The target is Polymerase beta nucleotidyltransferase domain-containing protein.

Target sequence: MNIDFSGTVSVFQKYHIKKASLFGSYARGEATVDSDVDVLIDPPERMTLFDLAGMKLDLEKILCKSVDVVTYNGLSPLLKKYILADQKVLYEKR

Starting minibinder: SNNAESTLKAFMAILRKIAEKYPEKKSDARKAFKEAVKENGGELTPKIFKEYLSKYIPEEKLDDLGRVQ

Backbone model:
């Protein structure tokens, strides 16, 4: 299941995201047509709920898929190692 | 479309958070939502919705509603 993620870079820049990665089924190559796109972000310091909702909707419009957004601080310490091992970087701010 | 459904879910989640954290503002938030929908239709975004909410709810309270920290 190949999806072009290059269009997401402009969205991450718009929201001042420091780093964004794919994880979950799309990162592992296990996604189906019904799979959500799981995105892990390192957000700017003062990202609000409104910003997160706007970014999620912008990503969904581009990808034509449901997108779940999770922050690095929102990861369980128990799962963090496994998620980071599987992640595929989409964008990183210089 | 799927994007329209996702957009509505996002707005309902925001309204639910306001009702939970600022119950005295529940009615004002719903009024702001109705105004935002009436004036913007399908062009309504979370950023624009925040502008309508800010007529009734101080922006600092909206910023504190659910920070992504």
């Amino acid at each position: 299941m190949n999806i072009d993620f290059s269009g997401t870079v402009s969205v991450f820049q718009k929201y001042h995201i420091k780093k964004a990665s794919l994880f979950g089924s799309y990162a592992r190559g296990e996604a189906t047509v019904d799979s959500d796109v799981d995105v892990l972000i390192d957000p700017p310091e003062r990202m609000t709920l409104f910003d997160l909702a706007g970014m999620k909707l912008d990503l969904e419009k581009i990808l034509c898929k449901s997108v779940d957004v999770v922050t690095y601080n929102g990861l369980s310490p128990l799962l963090k190692k496994y998620i980071l091992a599987d992640q595929k970087v989409l964008y990183e701010k210089r | 479309s799927n994007n329209a459904e996702s957009t509505l879910k996002a707005f309902m989640a925001i309204l639910r958070k306001i009702a939970e954290k600022y119950p005295e503002k529940k009615s004002d938030a719903r009024k702001a939502f109705k105004e935002a929908v009436k004036e913007n239709g399908g062009e309504l975004t979370p950023k624009i919705f925040k502008e309508y909410l800010s007529k009734y709810i101080p922006e600092e309270k909206l910023d504190d509603l659910g920070r992504v920290q």

All structures and outcomes here are computed predictions, and none has been checked by experiment.

In trial 1, the binder is modified through N to S at position 3, and its predicted affinity holds steady. N3, in the first helix, only grazes target L57 and K61, and the shorter serine makes no lasting contact, so little is lost. The starting sequence remains the working design.

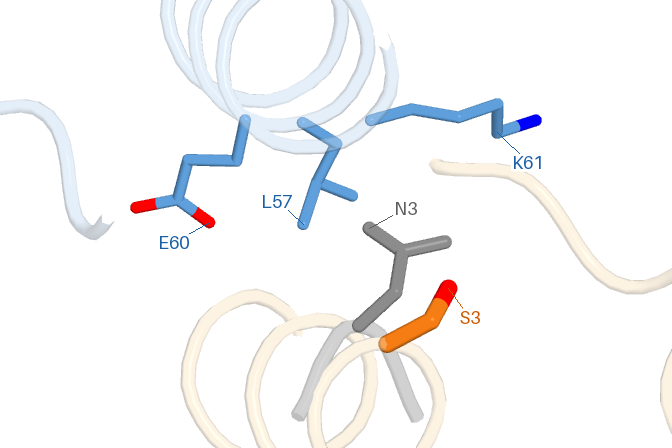
N to S at position 3 near target L57, E60 and K61, with the old side chain gray, the new one orange and the target blue. Each close-up shows one of several predicted models, with close polar atoms joined by dashes; the text follows the consensus of the predictions, so the two can differ.

Trial 2 pairs N to T at position 3 with L to Q at position 62, and the predicted outcome is a large loss of affinity. Binder L62, in the fourth helix, rests against target F50, whereas the variant has no reliable bound arrangement. Polar glutamine may suit that aromatic ring poorly, though the mutations cannot be judged separately. Both are dropped.

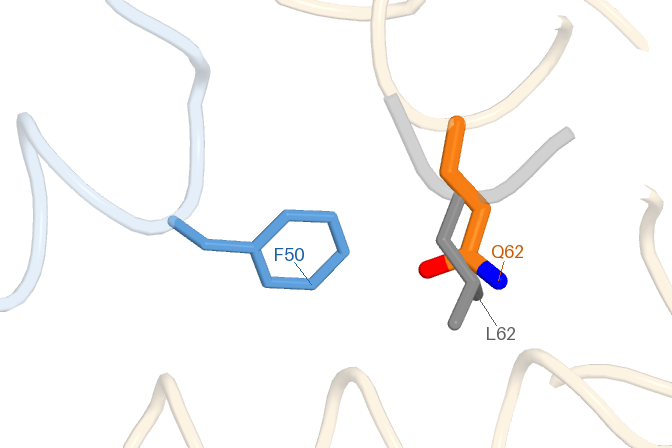
L to Q at position 62, with target F50.

Trial 3 evaluates R to V at position 67, and the computed call is unfavorable. Binder R67, in the terminal loop, lies near target R46, so removing its charge might ease repulsion. Yet the valine variant cannot be placed confidently on the target, which the old contact does not explain. Arginine stays.

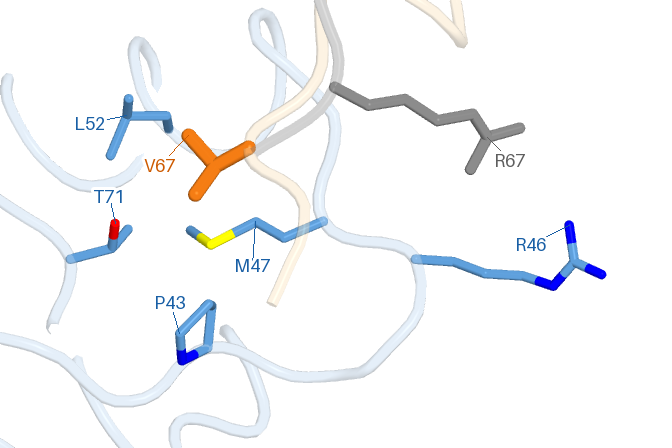
R to V at position 67, with target P43, R46, M47, L52 and T71.

Under trial 4's P to R at position 46 and G to I at position 66, predicted affinity goes down. Binder P46, in the third helix, nestles against target F50, A53, G54 and L57, while G66, ending the fourth helix, forms a backbone hydrogen bond with target L49. The variant's placement is uncertain. A long, charged arginine may fit the nonpolar patch badly, but either mutation could be responsible, and neither is kept.

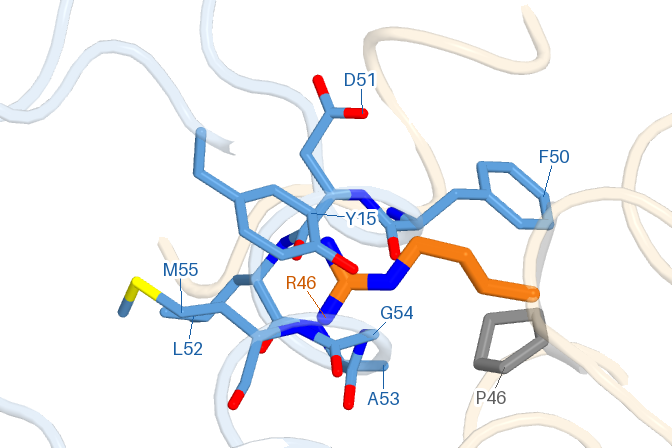
P to R at position 46, overlaid on the earlier design's pose, with target Y15 and F50 through M55.

Trial 5 changes G to V at position 66 and V to I at position 68, which seems to help predicted binding greatly. Binder V66 keeps the backbone bond to target L49 and adds packing against T48, L49 and F50, which glycine has no side chain to supply. In the loop, binder I68 retains target P43 and the backbone bond to M47, trading L52 and T71 for T48 and L49. Covering more nonpolar surface plausibly drives the gain, though the mutations arrive together.

Elsewhere, binder S6 moves its hydrogen bond from target E60 to K56, binder Q69 bonds to target N73, and binder L62 loosens from target F50. This becomes the working design.

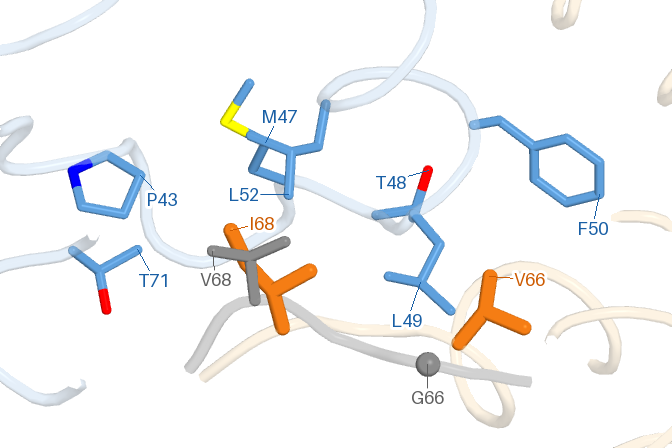
G to V at position 66 and V to I at position 68, with target P43, M47, T48, L49, F50, L52 and T71.

With S to D at position 6 in trial 6, the modelled grip is about as tight as before. Binder S6 hydrogen-bonds to target K56. Aspartate forms a salt bridge there but also approaches the negative target E60, so attraction and repulsion may cancel. The mutation is not kept.

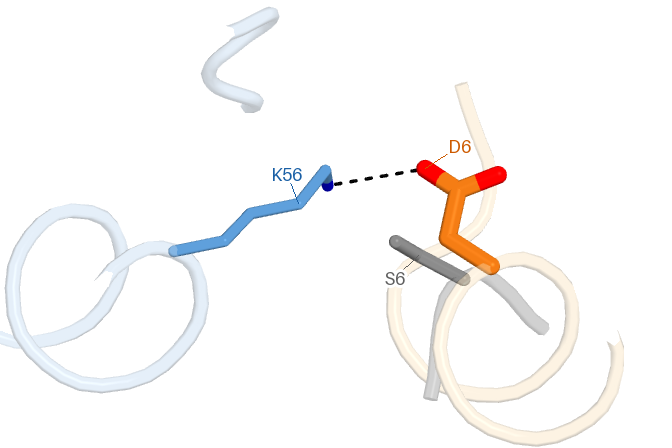
S to D at position 6, with target K56.

In trial 7, the binder is altered through P to G at position 46, and its predicted affinity falls. The proline ring lies against target F50, A53 and G54, while glycine only brushes F50. Losing both nonpolar contact and backbone rigidity is the likely cost, and proline stays.

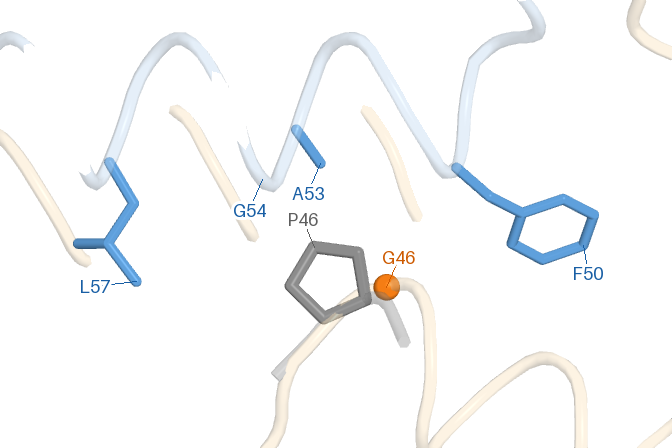
P to G at position 46, with target F50, A53, G54 and L57.

Trial 8 combines P to Y at position 46 with R to Y at position 67, and the prediction is a large loss of affinity. Binder Y46 keeps target F50 but loses A53 and G54. Binder Y67 lies against target R46 as arginine did, adding a hydrogen bond to it and contact with T48. The whole binder shifts, however, and its I14 and K17 leave target L49. Tyrosine may be too bulky for proline's place, though its effect is not isolated. Both are discarded.

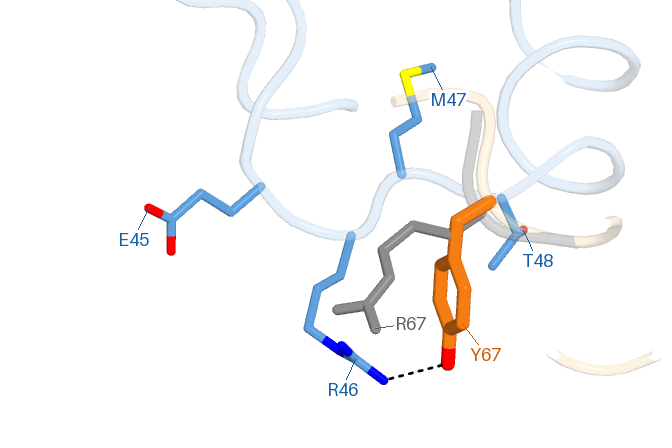
R to Y at position 67, with target E45, R46, M47 and T48.

Trial 9 tests V to F at position 66 with I to V at position 68, and the computed verdict is unfavorable. Both backbone bonds survive, but binder F66 loses target T48, and binder V68 trades target L49 for L52 and T71. The large ring may fit less snugly than valine at 66. Neither mutation is adopted.

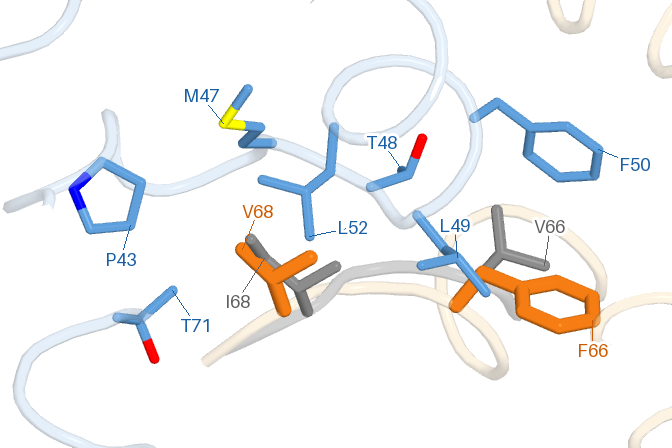
V to F at position 66 and I to V at position 68, with target P43, M47, T48, L49, F50, L52 and T71.

Under N to E at position 3 and S to Y at position 6, in trial 10, expected affinity goes down. Binder position 3 moves from target E60 to L57, perhaps repelled by the like charge. Binder Y6 leans on target K56 without serine's hydrogen bond. Either mutation could contribute, and both are dropped.

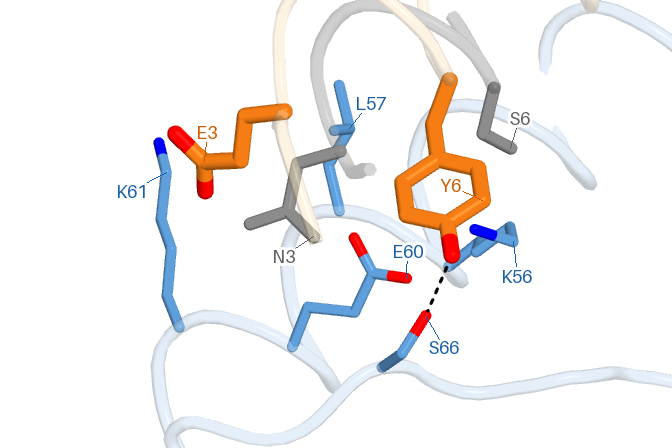
N to E at position 3 and S to Y at position 6, with target K56, L57, E60, K61 and S66.

Trial 11's L to Y at position 53 and D to T at position 63 seem to hurt predicted binding badly. Binder L53, in the third helix, touches target F50, and binder D63, in the fourth, touches target T48. Neither replacement holds a steady contact. Binder F11 now reaches F50, apparently without compensating, and the variant is set aside.

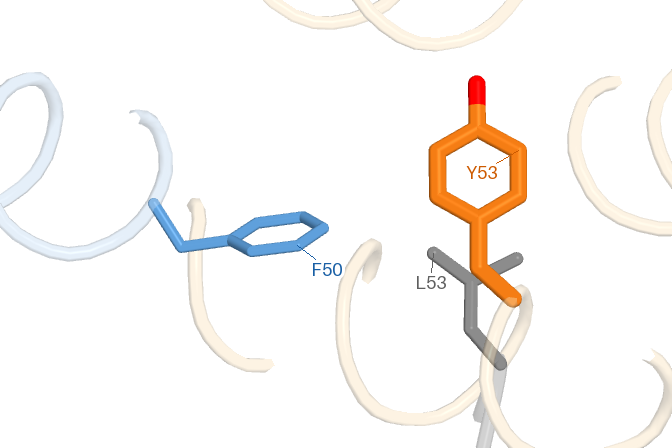
L to Y at position 53, with target F50.

In trial 12, D to Y at position 63 gives a looser modelled grip. The tyrosine keeps target T48 and reaches target R46, but binder R67 loses its packing there. The ring may simply displace a useful neighbor, and removing a negative charge near these arginines could also cost something. Aspartate stays.

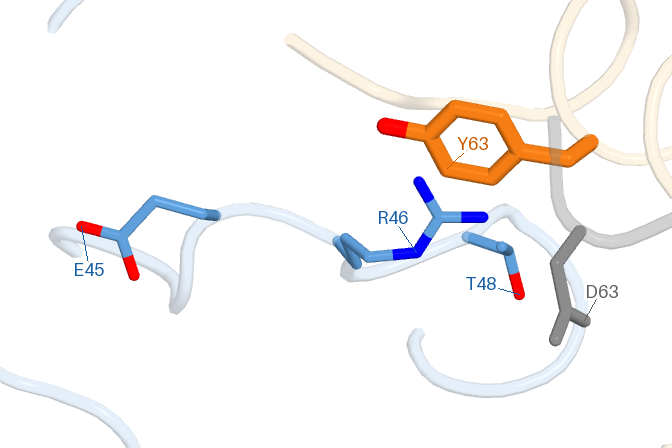
D to Y at position 63, with target E45, R46 and T48.

Trial 13 modifies the binder through L to D at position 62, and predicted affinity falls sharply. Binder L62 only skims target F50 in the working design, yet the variant has no dependable bound arrangement. Together with the glutamine trial, this suggests that the position needs a nonpolar side chain, perhaps partly to support the binder's own fold. Leucine stays.

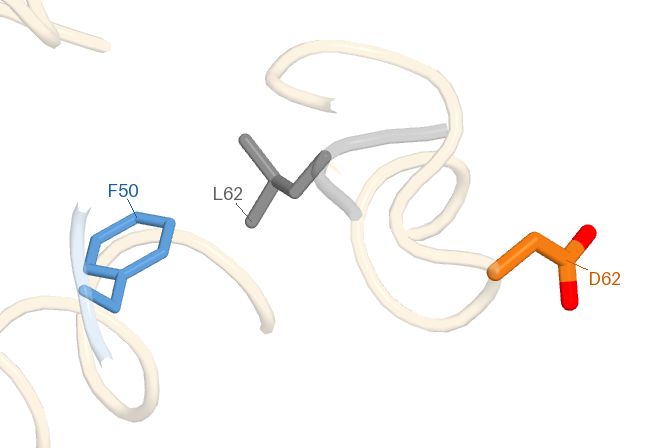
L to D at position 62, overlaid on the earlier design's pose, with target F50.

Trial 14 brings K to W at position 50 and Q to Y at position 69, and the predicted result is a large loss of affinity. Binder K50, in the third helix, lies against target F50, while the terminal Q69 touches target P43 and hydrogen-bonds to N73. The variant's position on the target is unresolved, so crowding by either ring is only a guess. Both are dropped.

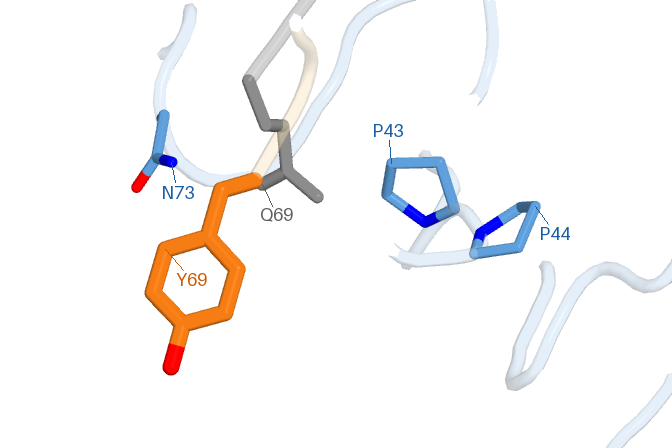
Q to Y at position 69, with target P43, P44 and N73.

Trial 15 evaluates A to L at position 29 with I to V at position 68, and the computed call is neutral. Binder position 29, in the second helix, has no steady target contact in either form. Binder V68 keeps isoleucine's partners and adds target L52, suggesting that either branched side chain fits. The working design is unchanged.

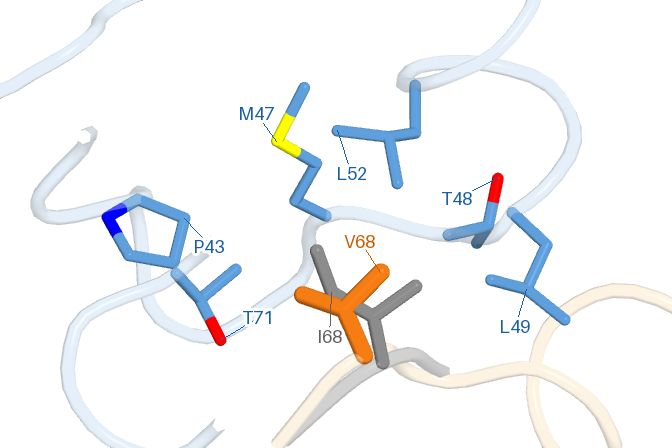
I to V at position 68, with target P43, M47, T48, L49, L52 and T71.

Under N to S at position 3, in trial 16, predicted affinity goes up. Binder N3 now rests against target E60, and serine turns that contact into a hydrogen bond. The same mutation found no partner in trial 1, so its value probably depends on how the first helix sits after the mutations at 66 and 68. This becomes the working design.

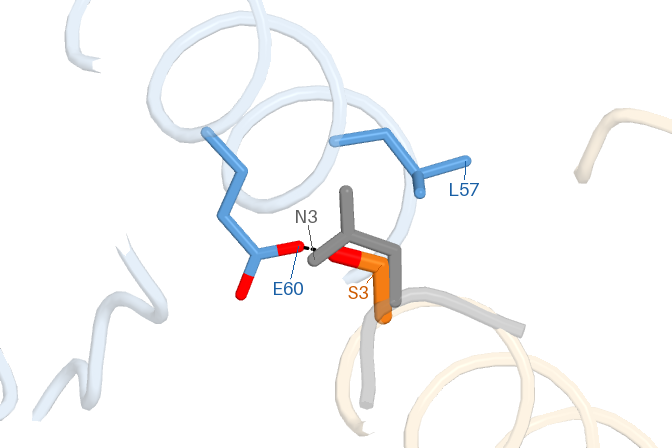
N to S at position 3, with target L57 and E60.

Trial 17 changes A to L at position 10 and K to E at position 17, which seems to help predicted binding. Both lie in the first helix. Binder L10 packs against target A53, which alanine hardly reached, while binder E17 largely gives up lysine's contact with target L49. Binder S3 and T7 also gain hydrogen bonds to target K56. Leucine may fill a nonpolar gap, though its share of the gain is unknown. Both mutations enter the working design.

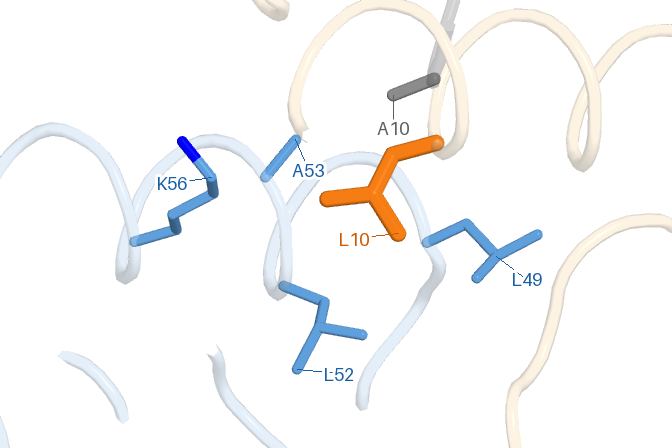
A to L at position 10, with target L49, L52, A53 and K56.

With S to G at position 6 and I to V at position 68, in trial 18, the modelled grip is tighter than before. Binder G6 gives up serine's hydrogen bond to target K56. Binder V68 keeps isoleucine's partners and adds target T71, and binder N2 comes to rest on target D36. Glycine may let the first helix settle closer, but the contacts do not clearly assign the credit. Both are kept.

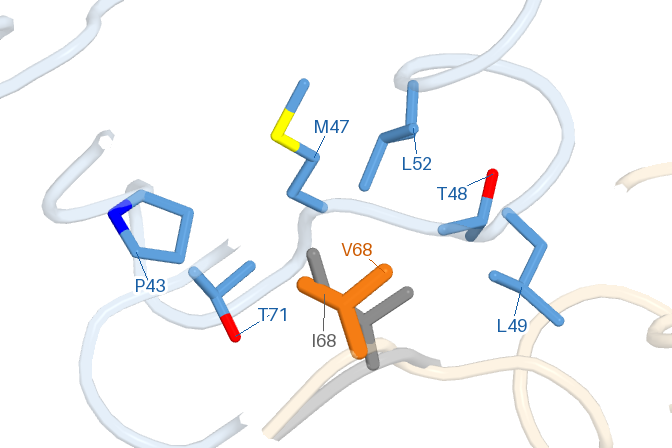
I to V at position 68, with target P43, M47, T48, L49, L52 and T71.

This working design is the best overall, predicted to bind far better than the start and through a confidently modelled interface. It carries S3, G6, L10, E17 and V66, with position 68 back at its original valine.

Final sequence: SNSAEGTLKLFMAILREIAEKYPEKKSDARKAFKEAVKENGGELTPKIFKEYLSKYIPEEKLDDLVRVQ

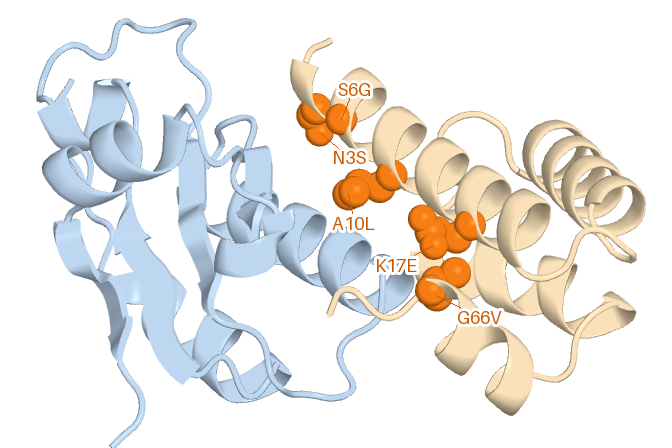
The final complex, with the target pale blue, the binder pale orange and side chains that differ from the start as orange spheres.

The predictions favor a binder that covers target L49, F50 and A53 with small to medium nonpolar side chains: L10, I14, P46, L53, L62 and V66, joined by the stem of K50. Backbone bonds from binder 66 and 68 to target L49 and M47 anchor the tail, with valine or isoleucine at 68. Around these, the models favor retaining binder D63 against target T48, R67 against R46 and Q69 bonded to N73. At the other end, the binder's small polar S3 and T7 serve target E60 and K56, with glycine suitable at 6.

The predictions argue against putting polar or charged residues at binder position 62, replacing the proline at 46, or adding aromatic bulk at the interface. Every variant with a new aromatic ring is predicted to bind less well, although most carry another mutation too.